Interviewer: What surface does this binder cover?

Designer: The target is cysteine dioxygenase type I from Actinomycetes. The binder, a 77-residue helical minibinder, lies over a target helix bearing aromatic and charged side chains, along with a neighbouring strand and nearby loops. Every structure here, and every gain, loss or lack of change, is a computational estimate rather than a measurement.

Interviewer: The target sequence is: MTAIGRLPAPHHPSVLPSEPLNPIQLVEFTRFLADEVRSGMYPFQYDAETRWHQRLYRDQRVDVWLISWMPTQGTQLHDHGGSSGSFTVISGQLSEAVYTRTGRGAGGLRERTHQAGRSVGFDGNYVHDVRNTSDKPAVSIHAYSSPLTTMNFYDVEDGAMVRLATLDTEDPEPDFTA

The starting binder is: QLTAIEAAIAVLRALGNSGFGYLIDDDDEESLEAALAILANLIEYYESSGDEDDDEIIRILKRFYNFYDRRLRRKRR

Folding the sequences together gives this model.
Amino acid sequence: MTAIGRLPAPHHPSVLPSEPLNPIQLVEFTRFLADEVRSGMYPFQYDAETRWHQRLYRDQRVDVWLISWMPTQGTQLHDHGGSSGSFTVISGQLSEAVYTRTGRGAGGLRERTHQAGRSVGFDGNYVHDVRNTSDKPAVSIHAYSSPLTTMNFYDVEDGAMVRLATLDTEDPEPDFTA
Amino acid sequence: QLTAIEAAIAVLRALGNSGFGYLIDDDDEESLEAALAILANLIEYYESSGDEDDDEIIRILKRFYNFYDRRLRRKRR
């Protein structure tokens, strides 16, 4: 039993195997990961044609993606197939539209702008759309628990969500055309 | 060998299992102090073992400690 080549220490008694992370843990996770990206630990680039994205890590519990956003690049209104998630803005800013049923009566989209350093966490019921509406590039780090397997896409008509498609995908940036 | 991400997952689970309530966008001073106390105990535990295989988990524990310490200092200001 040498210090080199030794297997990882046994789990701390308070650590349990394999449970998914909850939204609160995911927020802390992406805040930590954002610091790692800012320190230069994970390189990234921009792509003018489509959102550049790279998986940094995946196991049975979590799925971690680094995504860049040139101006105008964004998603469509979607959920994550029941997965909880988080993202933290590393640089630039991102606009987010979130479907809520509790705001001003019937459901609708509520818009938010997130500067660098801002984190968002969500459970499996969250439906949102994210886009770079600024004139400068943005970068964000995203984590999902459990890993992505399905995404549902929506439109909003008269305050109600209308499902447009369901895609079986492990990629957070699938091509979808209505 | 634990990667930085695996170590971070382990730290987050240790904090959750110890009854620490994570905050969403708001910091509660008592919760931040509890997290710092748990992290300090874990750092002492791993450092006292002298096991080189624990260098990465110790590094990540200290990163979390500094992260929560900065938030606590901001809250108290």

The first candidate is R59N/F67Q, in the binder's third helix. Arg59 only grazes target Met41, while Phe67 rests against target Arg31. Does the pair weaken binding?

Designer: No, predicted binding is about unchanged, and the starting design remains the running best. Asn59 makes no lasting contact. Gln67 hydrogen-bonds to target Asp35, which loses its salt bridge to binder Arg70, so one polar interaction may simply replace another.

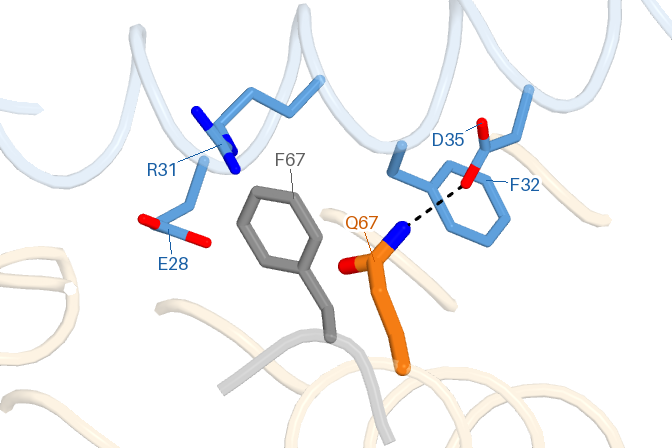
F67Q with target Glu28, Arg31, Phe32 and Asp35, showing the old side chain in gray, the new one in orange and the target residues in blue. These views use one predicted model apiece and draw its polar contacts as dashes; only those that persist from model to model count as bonds in the text.

Interviewer: Arg13, in the binder's first helix, touches target Glu19 and Leu21, hydrogen-bonds to the Glu19 backbone and sits near target Arg61. Is the R13P variant a stronger binder?

Designer: No, it is predicted to be weaker. No reliable binding arrangement emerges, so there are no new contacts to read. Proline cannot donate that hydrogen bond, and it probably disturbs the helix too.

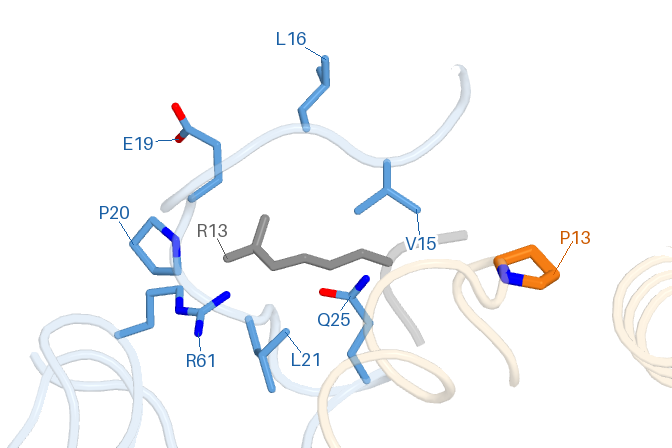
R13P laid onto the earlier design's pose, near target Glu19, Leu21 and Arg61.

Interviewer: Glu6, in the same helix, leans on target Tyr57. Which way does affinity move with E6M?

Designer: Downward, in the prediction, and the binder's placement becomes uncertain. Methionine offers similar reach, but it lacks the carboxylate, which may be what suits the spot beside the tyrosine's hydroxyl group.

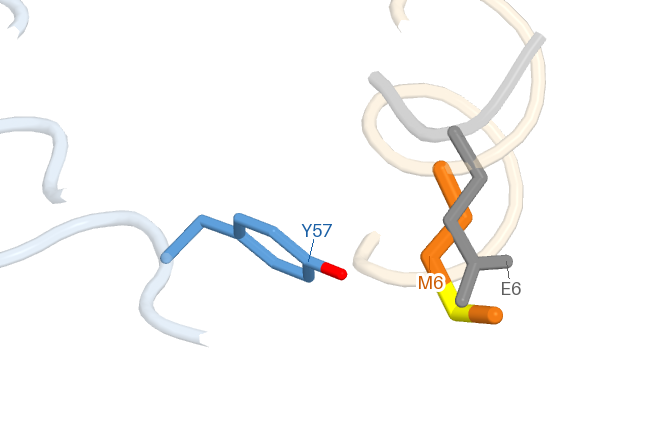
E6M beside target Tyr57.

Interviewer: Next door, binder Ile5 nestles among target Phe29, Leu56 and Tyr57. If the running best acquires I5V, where would binding go?

Designer: Most likely far downward, with no dependable model of the complex. Valine is just one carbon smaller, so my inference is that this hydrophobic patch needs the full reach of isoleucine.

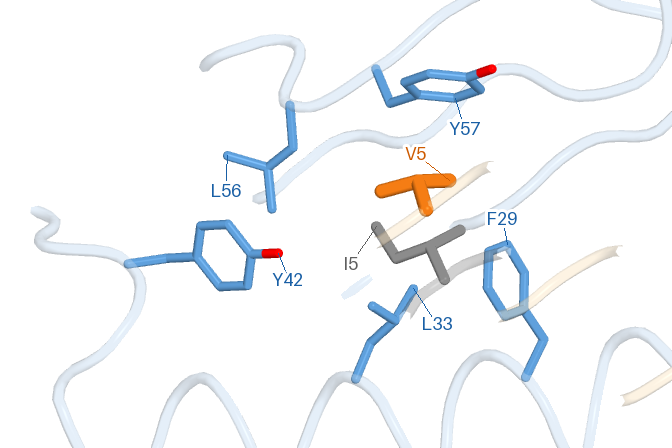
I5V among target Phe29, Leu33, Tyr42, Leu56 and Tyr57.

Interviewer: Back to binder Glu6 and its contact with target Tyr57. Is E6Y tolerated without loss of affinity?

Designer: No, the predicted loss is large. Two tyrosines could stack in principle, but no convincing pose supports that here. As with methionine, replacing the acid with a more hydrophobic group seems a poor match, and the ring's bulk may add to the trouble.

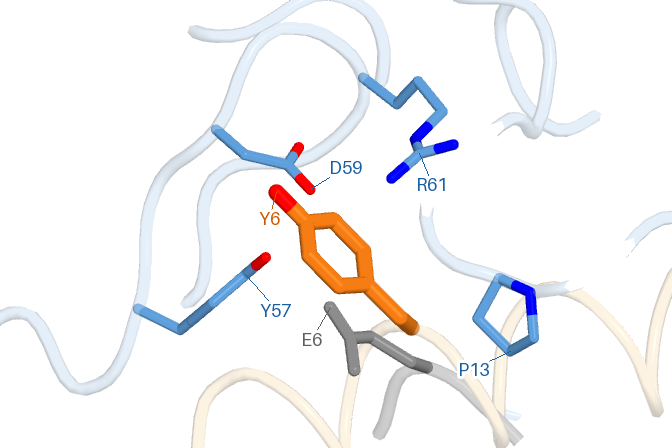
E6Y with target Pro13, Tyr57, Asp59 and Arg61.

Interviewer: A4P/R13Q changes two places in the first helix. Ala4 brushes target Tyr42, and Arg13 contacts target Glu19 and Leu21, close to the positive Arg61. After these mutations, does binding go down?

Designer: No, predicted binding goes up, and this becomes the running best. Pro4 still only brushes Tyr42, near the helix's start, where proline is usually easier to accommodate. Gln13 keeps the Leu21 contact and the bond to the Glu19 backbone, and adds a hydrogen bond to Arg61.

The binder also shifts. Its Leu42 meets target Pro10, its Tyr46 hydrogen-bonds to the backbone of target His11, and its Asp54 to target His12. Relief of the repulsion between arginines is a plausible reason, but neither mutation can take the credit alone.

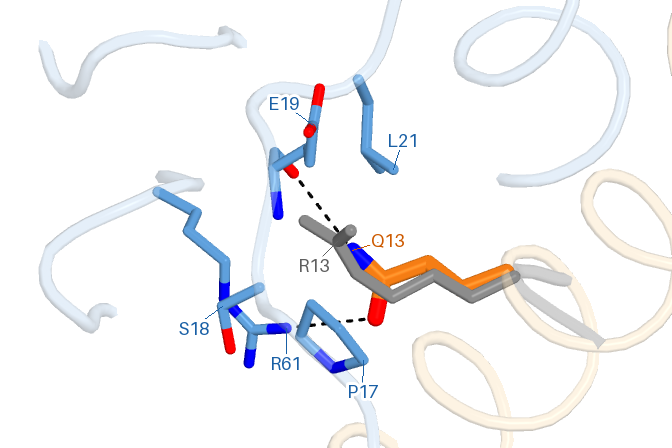
R13Q near target Glu19, Leu21 and Arg61, with the old binder laid onto the new pose.

Interviewer: Gly16, further along that helix, has no stable contact with the target. Does G16S make this a weaker binder?

Designer: No, a stronger one by prediction, so Ser16 is carried forward. It makes only glancing contact with target Gln25, while the new hydrogen bonds from binder Tyr46 and Asp54 drop out, as does the contact of binder Ile60 with target Phe32. Those changes don't explain the gain. Replacing a flexible glycine may steady the helix.

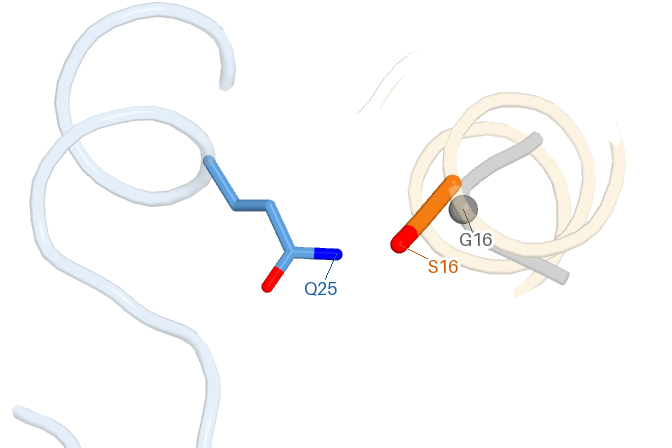
G16S beside target Gln25.

Interviewer: In the running best, first-helix Leu12 lies against target Phe29. Is the L12I variant a stronger binder?

Designer: Yes, it is modelled as stronger and becomes the running best. Ile12 keeps Phe29 and also reaches target Gln25 and Glu28. The side chain is the same size but branches closer to the backbone, which apparently fits this face of the target helix better.

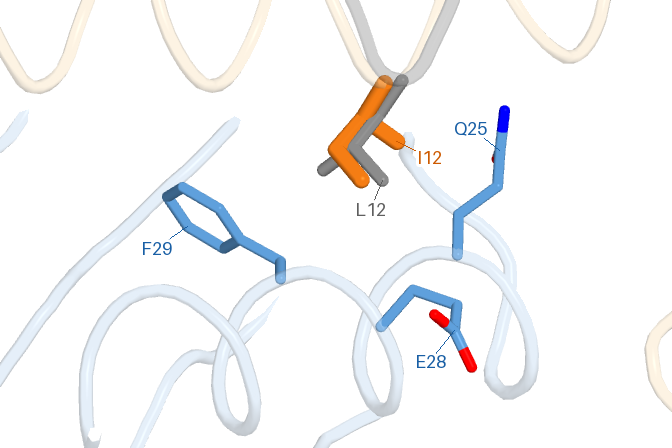
L12I with target Gln25, Glu28 and Phe29.

Interviewer: Binder Glu6 now both touches and hydrogen-bonds to target Tyr57, and Tyr68 in the third helix hydrogen-bonds to target Glu28. Which direction does affinity take with E6A/Y68E?

Designer: Steeply downward, as computed. Ala6 touches Tyr57 without the hydrogen bond, and Glu68 merely skims target Arg31. The salt bridges from binder Asp27, Arg70 and Arg71 to target Arg31, Asp35 and Glu28, respectively, disappear. Binder Arg59 and Arg63 gain bridges to target Glu36 and Asp35, and binder Ile60 regains target Phe32, but that appears not to compensate. An acid near Glu28 probably brings repulsion, although losing Glu6 could matter as much.

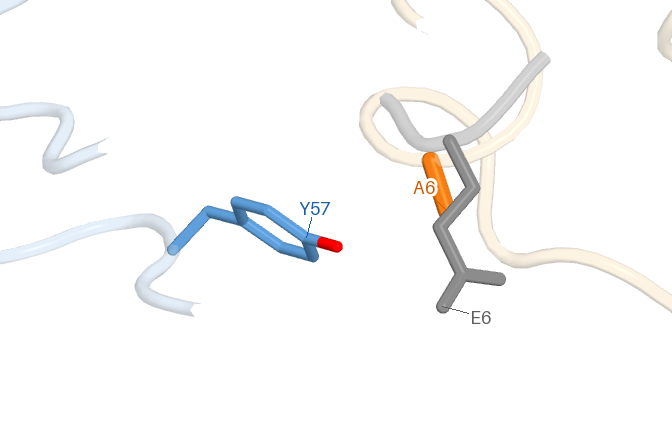
E6A beside target Tyr57.

Interviewer: Binder Gln13 touches target Leu21 and hydrogen-bonds to target Arg61. Suppose the running best acquires Q13Y. Where would binding move?

Designer: Probably nowhere; the prediction is about flat, so Gln13 stays. Tyr13 lies against target Pro17, Leu21 and Arg61 and hydrogen-bonds to the Glu19 backbone. These contacts may offset the lost hydrogen bond to Arg61. Like glutamine, tyrosine is uncharged and can donate a hydrogen bond.

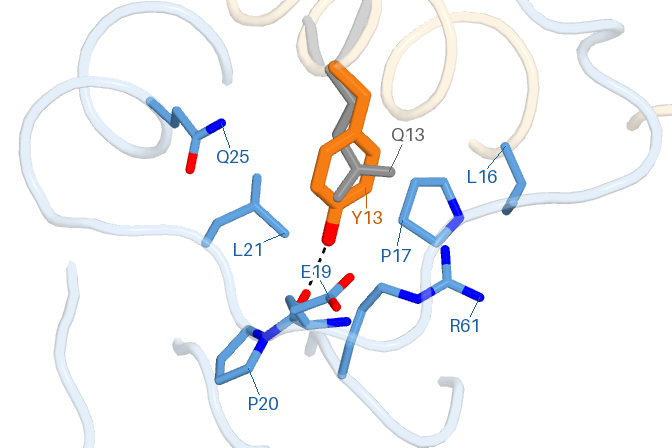
Q13Y among target Pro17, Glu19, Leu21 and Arg61.

Interviewer: Arg77, at the binder's C-terminus, has no persistent target contact. Is R77Q tolerated?

Designer: Yes, with expected affinity essentially unchanged, and it isn't carried forward. Gln77 finds no steady partner either, so this end is presumably too remote to matter.

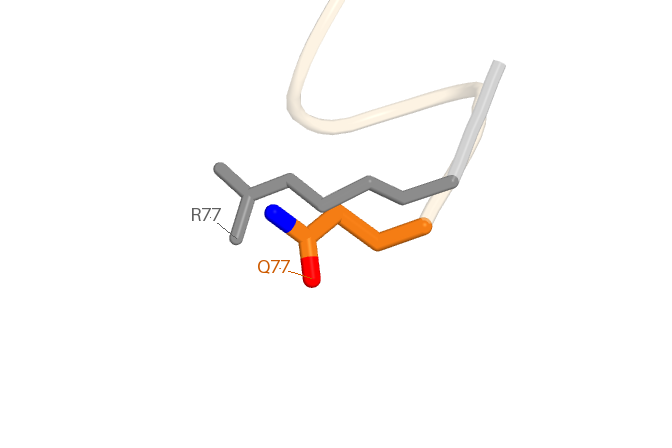
R77Q, with no target residue close enough to be drawn.

Interviewer: Binder Ile12 contacts target Gln25, Glu28 and Phe29. In the running best, second-helix Tyr46 again hydrogen-bonds to the backbone of target His11, and it rests on target Pro13. Does binding fall after I12Q/Y46S?

Designer: Yes, predicted binding falls a long way, and no trustworthy pose remains. Glutamine would put a polar group against Phe29, and serine is probably too short to replace tyrosine's contacts. Either or both could be responsible.

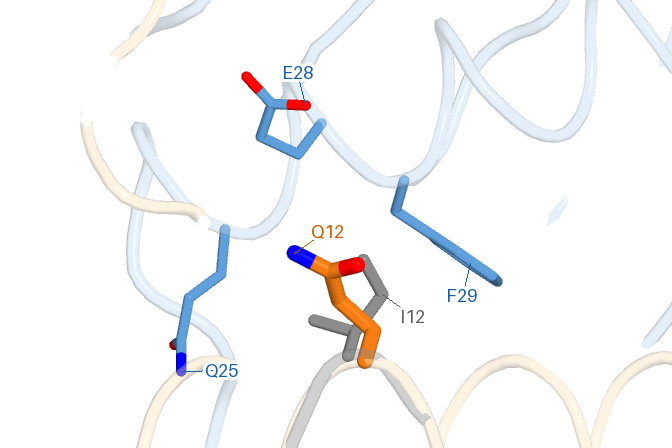
I12Q with target Gln25, Glu28 and Phe29.

Interviewer: Ala10, midway along the binder's first helix, touches target Leu16. Does A10P weaken binding?

Designer: Yes, it is predicted to be weaker. Pro10 holds no steady contact, and the binder shifts. Its Ile9 reaches target Arg61 and its Ile24 backbone hydrogen-bonds to target Arg31, but its Leu2 leaves target Pro13 and its Glu6 loses the hydrogen bond to target Tyr57. Proline this deep in a helix likely distorts it, displacing its neighbours.

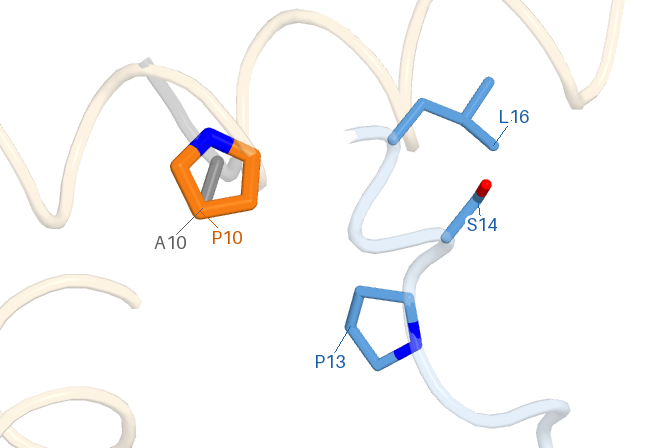
A10P near target Pro13, Ser14 and Leu16.

Interviewer: Asn41, in the binder's second helix, lightly touches target Ile4, Gly5 and Leu7. Is the N41A candidate stronger?

Designer: No, it is expected to bind about as well, so Asn41 stays. Ala41 settles against Leu7, and that small hydrophobic contact may be worth about as much as the loose ones it replaces.

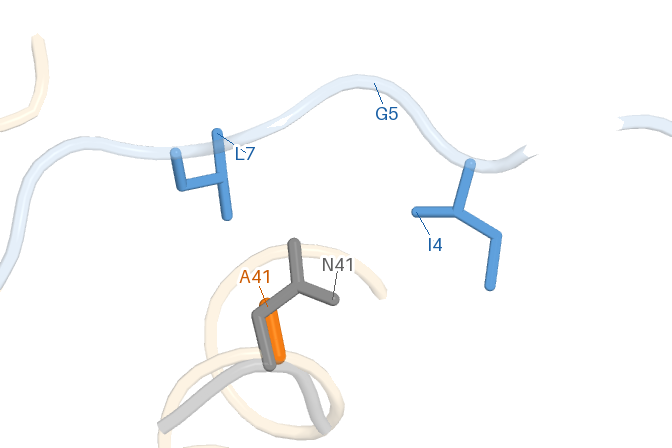
N41A with target Ile4, Gly5 and Leu7.

Interviewer: Leu23, in a binder loop, lies against target Glu28, while binder Phe67 now spans target Arg31, Phe32 and Asp35. Which way does affinity go with L23F/F67I?

Designer: Sharply downward, by prediction. Phe23 contacts target Ile24 instead, and Ile67 retains only Phe32. Binder Ile5 gains target Leu33, but binder Ile12 loses target Glu28, Gln13 loses target Leu21, and Asp27 loses its salt bridge to target Arg31. The larger loop residue may unsettle the interface, or isoleucine may fit poorly at 67. The neutral candidate containing F67Q suggests the ring is not always essential, but the two mutations here can't be separated.

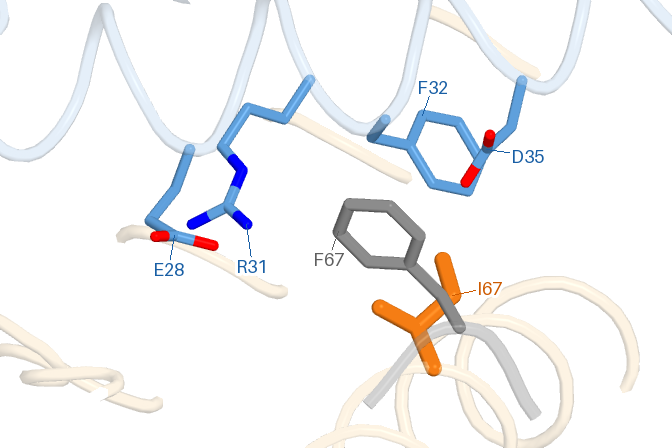
F67I with target Glu28, Arg31, Phe32 and Asp35.

Interviewer: Which design comes out best overall?

Designer: The one carrying A4P/L12I/R13Q/G16S. It is predicted to bind far better than the start, with a confidently modelled interface. Its sequence is: QLTPIEAAIAVIQALSNSGFGYLIDDDDEESLEAALAILANLIEYYESSGDEDDDEIIRILKRFYNFYDRRLRRKRR

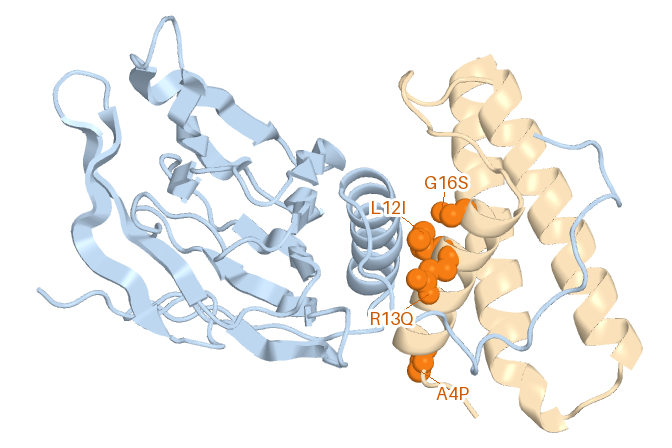
The whole final complex, with the target in pale blue, the binder in pale orange and the side chains that differ from the start as orange spheres.

Interviewer: So what does this target want from a binder?

Designer: The predictions favor an intact first helix laying Ile5, Ala8, Ile9 and Ile12 around target Phe29, with Ile5 and Ile9 also reaching target Tyr57. Shape counts, since isoleucine does better than valine at 5 and leucine at 12. Around that core they favor polar partners: Glu6 for target Tyr57, an uncharged glutamine or tyrosine at 13 beside target Arg61, and Ser16, which hydrogen-bonds to target Gln25 in the final model.

On the third helix, Phe64 and Phe67 cover target Phe32, Tyr68 bonds to target Glu28, and Arg63, Arg70 and Arg71 pair with target Glu36, Asp35 and Glu28. Binder Asp27 pairs with target Arg31, while binder Tyr46 and Asp54 hold the target loop at His11 and His12. These are modelled contacts whose individual worth is unknown.

The predictions argue against proline at 10 or 13, and against methionine or tyrosine at 6. More tentatively, because the evidence comes from paired mutations, they favor keeping 12 hydrophobic, retaining Leu23 and Tyr46, and avoiding isoleucine at 67 or an acid at 68.